Biochemist: Which surface does this nanobody cover on its target, an ABM domain-containing protein?

Target: MEEHFVWVTTRRIRPGTLEDFEKAWRPAIRPQGMHRALAYWSEDGQEITGVSFWDSKEACESWRASEPEAQRRAAMAPYIVEERDGFYRGRELVIPGGSPG

Starting binder: EVQLVESGGGLVQPGRSLTLSCAASGSTFGDYASGWYRQAPGKQRELVAAIHGSATRYADSVKGRFTISRDNAKNSIYLQMNSLRPEDTALYYCARTDAGEYTKLYWGQGTQVTVSS

Predicted structure:
């Protein structure tokens, strides 16, 4: 079970703009060195969390400094009320014996 | 190719106002997110204001003093800067997102704003 560098984003957005925000939020290309990404929304659609797993801290930092990421952040910016980044070390938990659904 | 040209910078006294303009050629501001960024010496570039459609966002440090707007007929965005402070001294850039692959951000050359007594 490989440990990854994890980047978590939490964003609150203007009420009623989830659809417009999601279009801007979607990356146009797969980031180099990104292993996995997950996203989820609060029930009211006003808070969005993204979780991404990276092969290394350096890979994540390179992506965060890239032009595609600058473009993505600029596209999201009009809809964001508040945002926060978190950085962690983590791994995917594989639970033995489960059947795929 | 999209080209962005900023204008309206200058030297002003604290408490005064300036209006920055950014004109686009080769494409439109239209339905693209765009905004104003600034960079002071020795600091990283930071978002000042952003606009897309009717949605706007401002940095906390300028909220209530600066206003972003877009004029599609003139293919321009503007930054009205009121109650200027020495801390607003920076090189101001406009930027617009790309329509196609969403892999590029178009930048202007920058216009200098200096607030000093």
């Amino acid at each position: 079970m490989e440990e990854h560098f994890v980047w978590v984003t939490t964003r609150r957005i203007r009420p009623g703009t989830l659809e417009d925000f999601e279009k801007a939020w979607r990356p146009a290309i797969r980031p180099q060195g990104m292993h996995r990404a997950l996203a989820y929304w609060s029930e009211d659609g006003q808070e969005i969390t993204g979780v991404s797993f990276w092969d290394s801290k350096e890979a994540c930092e390179s992506w965060r400094a890239s032009e595609p990421e600058a473009q993505r952040r600029a596209a999201m910016a009009p809809y964001i009320v508040e945002e926060r980044d978190g950085f962690y070390r983590g791994r995917e938990l594989v639970i033995p014996g489960g059947s795929p659904g | 190719e999209v080209q962005l040209v900023e204008s309206g910078g200058g030297l002003v006294q604290p408490g005064r106002s300036l209006t920055l303009s950014c004109a686009a050629s080769g494409s439109t501001f239209g339905d693209y997110a765009s905004g104003w960024y600034r960079q002071a010496p020795g600091k990283q570039r930071e978002l000042v204001a952003a606009i897309h459609g009717s949605a706007t966002r401002y940095a906390d440090s300028v909220k209530g003093r600066f206003t972003i707007s877009r004029d599609n007929a003139k293919n321009s965005i503007y930054l009205q800067m009121n109650s200027l402070r020495p801390e607003d001294t920076a090189l101001y850039y406009c930027a617009r997102t790309d329509a196609g692959e969403y892999t590029k951000l178009y930048w202007g050359q920058g216009t200098q704003v200096t607030v000093s007594s």

Structural biologist: Mainly a helical, alanine-rich stretch from target Ala70 to Tyr79, with Arg14 and Glu83 nearby. All structures and outcomes here are computed rather than measured. Numbering runs sequentially along each chain, not by an antibody scheme. Each trial makes swaps in the best binder so far, the parent sequence.

Biochemist: Quick check on methionine in place of Ala55 and histidine in place of Lys104: gain, loss, or wash?

Structural biologist: A large predicted loss. Binder Ala55 rests against target Pro78 and Tyr79, where methionine may be too long. The variant has no reliable placement, though, so neither swap can be singled out.

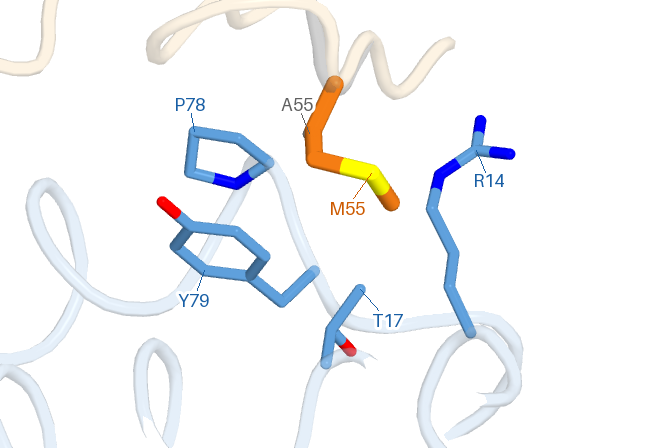
Methionine (orange) in place of Ala55 (gray), overlaid on the parent's pose near target Pro78 and Tyr79 (blue). Only one of the repeated predictions is pictured each time, with dashes for its possible hydrogen bonds; the text counts only contacts that most of the models share.

Biochemist: Are aspartate in place of Ser54 and glycine in place of Thr103 tolerated?

Structural biologist: Yes, and predicted affinity even improves. The aspartate brushes target Arg14, where serine had no steady contact, suggesting charge attraction. Glycine keeps threonine's light touch on target Pro68 and Gln71 but leaves Ala28. Such faint contacts explain little. Both swaps enter the parent sequence.

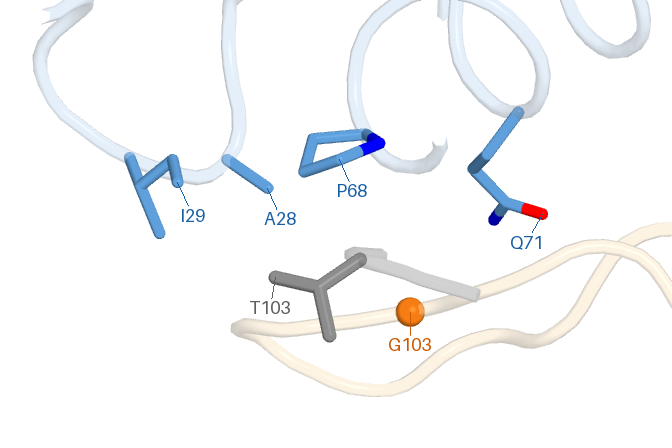
Glycine in place of Thr103, near target Ala28, Pro68 and Gln71.

Biochemist: How does affinity change with valine in place of Ala33, phenylalanine in place of Arg57 and methionine in place of Leu105?

Structural biologist: It is predicted to fall sharply, with no convincing complex. Binder Arg57 lies along target Ala77, Pro78 and Ile80 and forms a salt bridge with Glu83. Phenylalanine cannot pair with that charge, which may contribute.

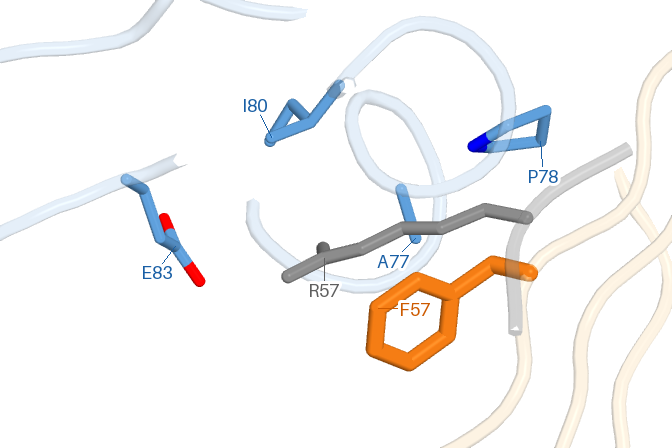
Phenylalanine in place of Arg57, near target Ile80 and Glu83.

Biochemist: Leucine in place of Ile51, tyrosine in place of Arg57, serine in place of Lys104: gain, loss, or wash?

Structural biologist: A heavy computed loss, and the binder's position becomes uncertain. In the parent sequence, Lys104 now leans on target Glu67, so two positive charges disappear from beside target glutamates, a plausible cost.

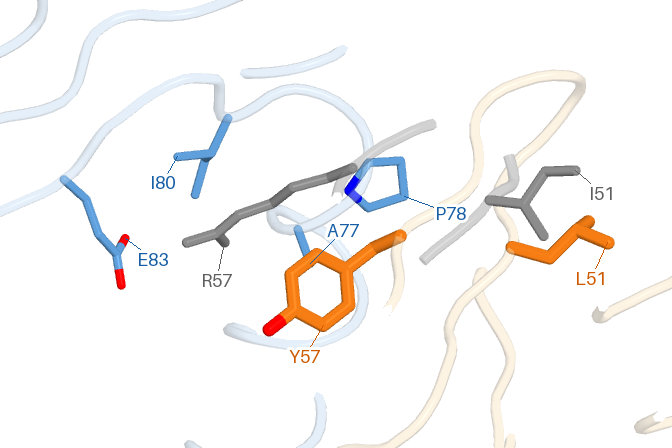
Tyrosine in place of Arg57 and leucine in place of Ile51, with target Pro78 and Glu83.

Biochemist: Does the binder tolerate tryptophan in place of Ile51 and tyrosines in place of Ala55 and Lys104?

Structural biologist: No, modelled affinity drops steeply, with no dependable arrangement. Binder Ala55 sits against target Arg14, Pro78 and Tyr79, while binder Ile51 only grazes that proline. Large rings might crowd the patch or distort CDR2.

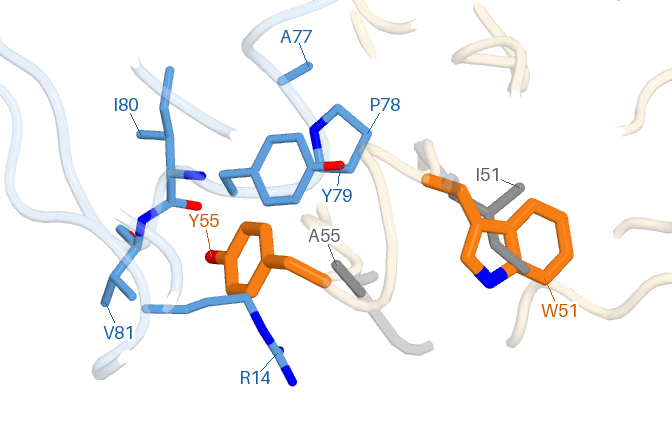
Tyrosine in place of Ala55 and tryptophan in place of Ile51, overlaid on the parent's pose near target Pro78 and Tyr79.

Biochemist: What do isoleucine in place of Thr56 and tyrosine in place of Leu105 do to affinity?

Structural biologist: They are expected to lower it greatly. Binder Leu105 fits against target Ala70, Gln71 and Ala74, and a broad ring may suit that helix face poorly. Without a trustworthy complex, that remains inference.

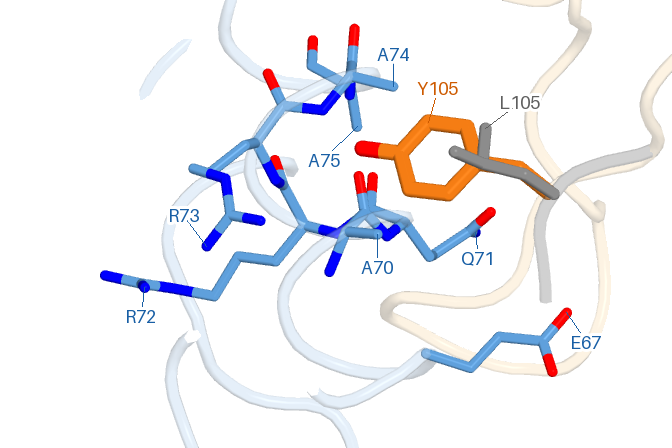
Tyrosine in place of Leu105, overlaid on the parent's pose near target Ala70, Gln71 and Ala74.

Biochemist: Gain, loss, or wash for tyrosines in place of His52 and Arg57, with serine in place of Lys104?

Structural biologist: A large predicted loss, with no settled binding mode. Binder His52 contacts target Pro78 and hydrogen-bonds to Tyr79. A longer ring probably disturbs that geometry, and the arginine's salt bridge goes too.

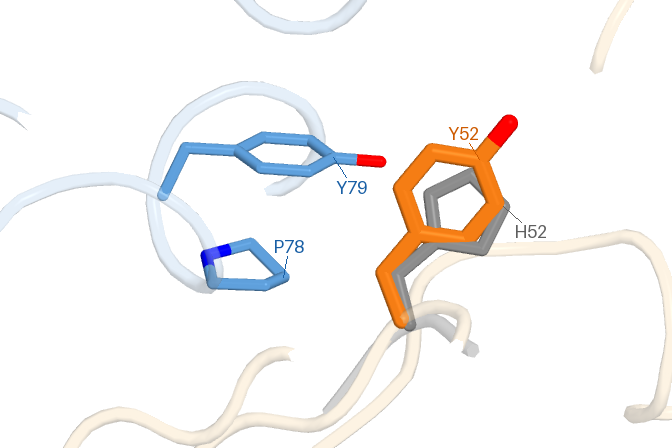
Tyrosine in place of His52, overlaid on the parent's pose near target Pro78 and Tyr79.

Biochemist: Are alanine in place of Arg57 and proline in place of Thr97 tolerated?

Structural biologist: No, computed binding is far weaker and the placement unclear. Alanine cannot reach target Glu83. Binder Thr97 meets target Gln71, Ala74 and Ala75, and proline could bend the backbone there.

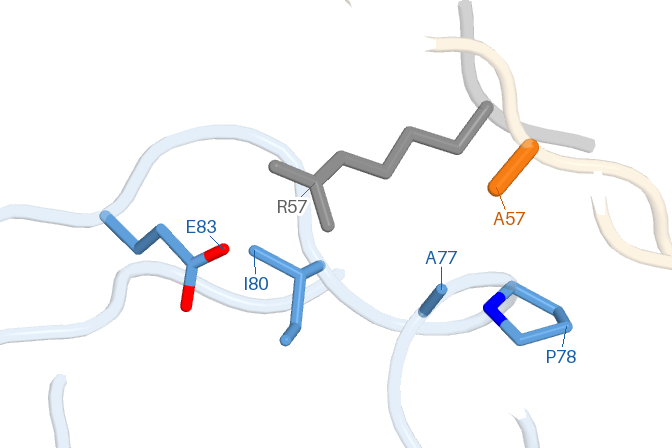
Alanine in place of Arg57, near target Ala77, Ile80 and Glu83.

Biochemist: How does affinity respond to valine in place of Ala33, tryptophan in place of Thr56 and serine in place of Asp98?

Structural biologist: It is predicted to rise. The threonine only skimmed target Arg14 and Pro78. Tryptophan lies against Arg14, as aromatic rings often do with cations, and its backbone hydrogen-bonds to that arginine and to the backbone of Pro78. Valine keeps alanine's contacts with target Ala75 and Pro78, perhaps filling the space better.

Serine gives up the aspartate's backbone hydrogen bond to target Gln71, and binder Thr97 now hydrogen-bonds to that glutamine instead of packing against it. Credit cannot be divided among the swaps, and all three join the parent sequence.

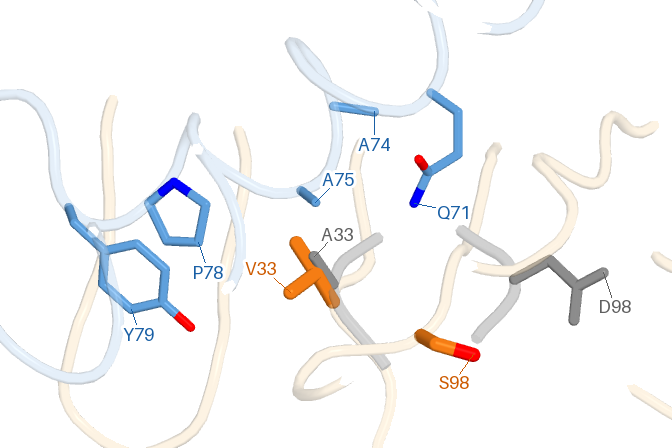
Valine in place of Ala33 and serine in place of Asp98, near target Gln71, Ala75 and Pro78.

Biochemist: Quick check on alanine in place of Ile51, histidine in place of Thr97 and leucine in place of Tyr102?

Structural biologist: A large modelled loss, leaving no credible complex. Histidine may be too bulky to keep threonine's hydrogen bond to target Gln71, and leucine removes the ring resting on target Ala28.

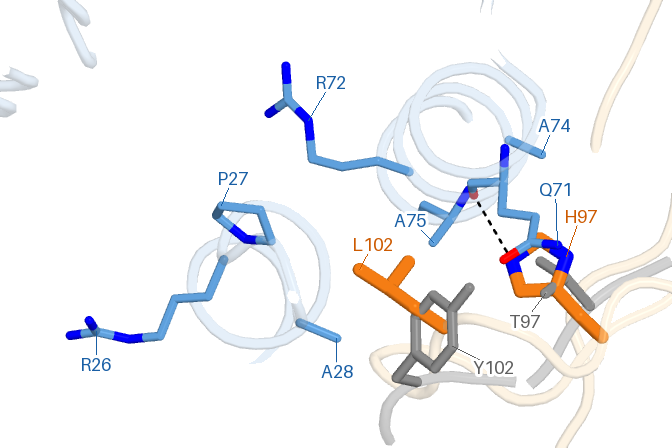
Histidine in place of Thr97 and leucine in place of Tyr102, near target Ala28 and Gln71.

Biochemist: Does affinity hold with glycine in place of Arg57, proline in place of Gly103 and phenylalanine in place of Leu105?

Structural biologist: No, the prediction is much worse and the docking uncertain. Glycine removes both the arginine's packing and its pairing with target Glu83, while the other swaps may reshape CDR3.

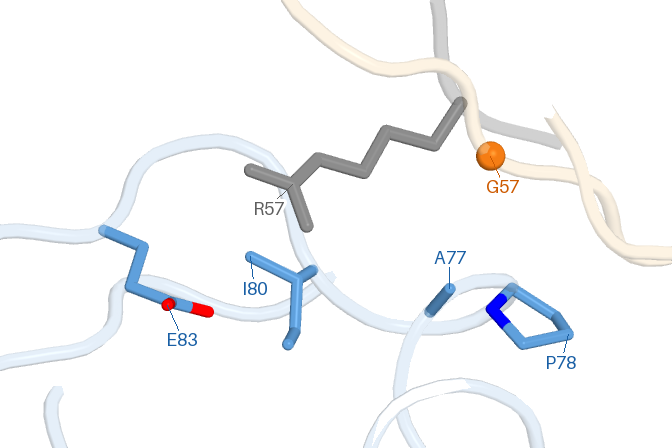
Glycine in place of Arg57, near target Pro78, Ile80 and Glu83.

Biochemist: How do aspartate in place of Val33 and arginine in place of Lys104 change affinity?

Structural biologist: Expected affinity falls a long way, with no clear bound position. The valine faces nonpolar target Ala75 and Pro78, where burying a charge is probably costly. Arginine looks the milder swap, but it isn't tested alone.

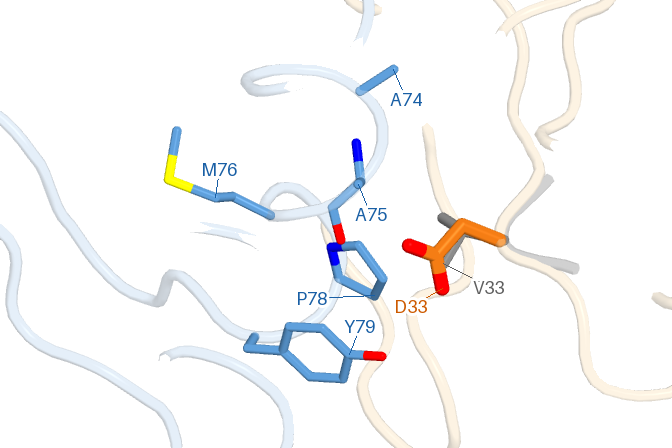
Aspartate in place of Val33, overlaid on the parent's pose near target Ala75 and Pro78.

Biochemist: Methionine in place of Ala50 and glutamate in place of Gly100: gain, loss, or wash?

Structural biologist: A severe predicted loss, without a reliable structure to inspect. Binder Ala50 nestles against target Ala77 and Pro78, perhaps leaving no room for methionine. Replacing the glycine, near target Lys23, could also restrict CDR3.

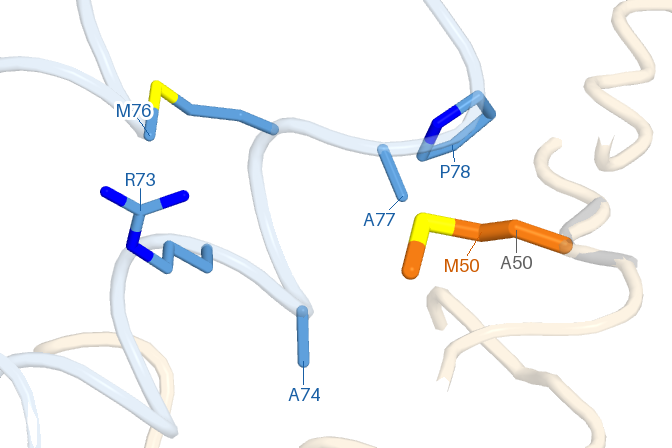
Methionine in place of Ala50, overlaid on the parent's pose near target Ala77 and Pro78.

Biochemist: Are tryptophan in place of Ile51 and valine in place of Tyr102 tolerated?

Structural biologist: No, computed affinity plunges and the complex is ill-defined. Binder Ile51 hardly meets the target, so tryptophan might upset the nanobody's own packing. Valine may fall short of target Ala28.

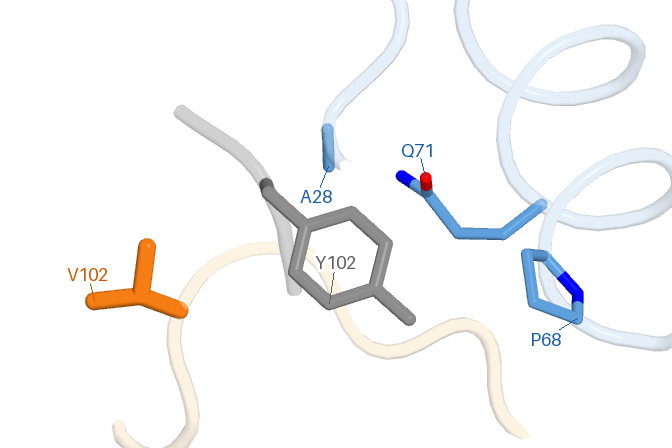
Valine in place of Tyr102, overlaid on the parent's pose near target Ala28.

Biochemist: What happens to affinity with phenylalanine in place of Ile51, glycine in place of Ser98 and leucine in place of Tyr102?

Structural biologist: It is modelled as far lower, with no firm placement. Of the replaced residues, only the tyrosine makes substantial contact, with target Ala28, so the contacts offer at most a partial explanation.

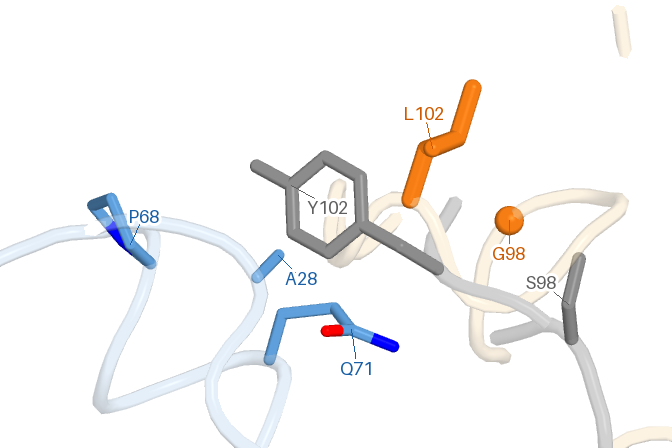
Leucine in place of Tyr102 and glycine in place of Ser98, overlaid on the parent's pose near target Ala28 and Gln71.

Biochemist: Tyrosines in place of Arg57 and Leu105, with glutamate in place of Gly100: gain, loss, or wash?

Structural biologist: A large predicted loss. Binder Tyr57 keeps target Ala77 and hydrogen-bonds to Arg73, but loses Pro78, Ile80 and the salt bridge. Binder Tyr105 retains only target Gln71, and the glutamate finds no steady partner. Binder Ala50 and Thr97 slip off target Ala77 and Ala74, respectively. New hydrogen bonds, from binder Tyr37 to target Ala70's backbone and binder Trp107 to target Glu67, apparently do not compensate.

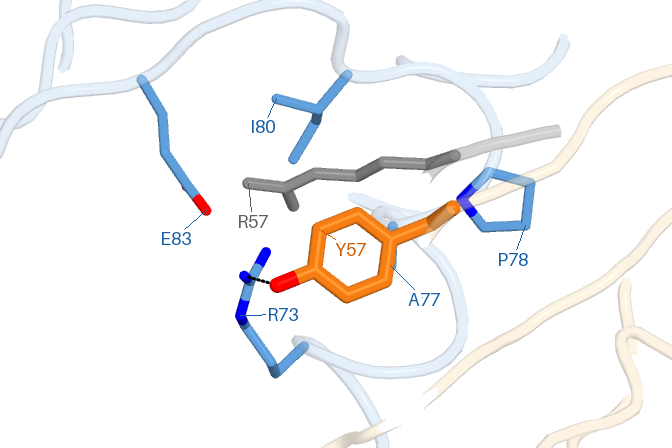
Tyrosine in place of Arg57, near target Arg73, Ala77 and Glu83.

Biochemist: Which variant ranks highest overall?

Structural biologist: The one carrying Val33, Asp54, Trp56, Ser98 and Gly103. Its predicted binding is far better than the starting binder's, with moderate confidence in the interface.

Its sequence: EVQLVESGGGLVQPGRSLTLSCAASGSTFGDYVSGWYRQAPGKQRELVAAIHGDAWRYADSVKGRFTISRDNAKNSIYLQMNSLRPEDTALYYCARTSAGEYGKLYWGQGTQVTVSS

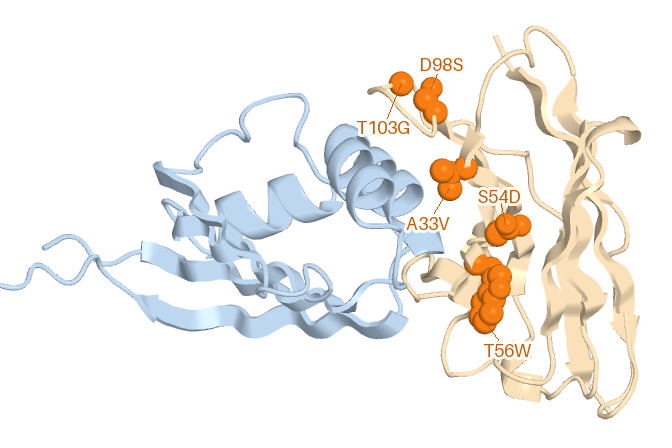
The whole complex, with target pale blue, binder pale orange and side chains that differ from the start as orange spheres.

Biochemist: So what does this target want from a binder?

Structural biologist: The predictions favor surrounding target Pro78 with compact nonpolar side chains at binder positions 33, 50 and 55, plus histidine at 52 to hydrogen-bond with target Tyr79. They favor tryptophan at 56 against target Arg14, and arginine at 57 for both packing and pairing with target Glu83. In CDR3, the small, polar Thr97 and aliphatic Leu105 cover the helix around target Gln71 and Ala74, while binder Tyr102 lays a ring on target Ala28.

They disfavor variants that replace binder Arg57, Ile51, Tyr102 or Leu105, add bulk at 50 or 55, or put a negative charge at 33. Every trial combines swaps, so each of these single-position preferences is an inference.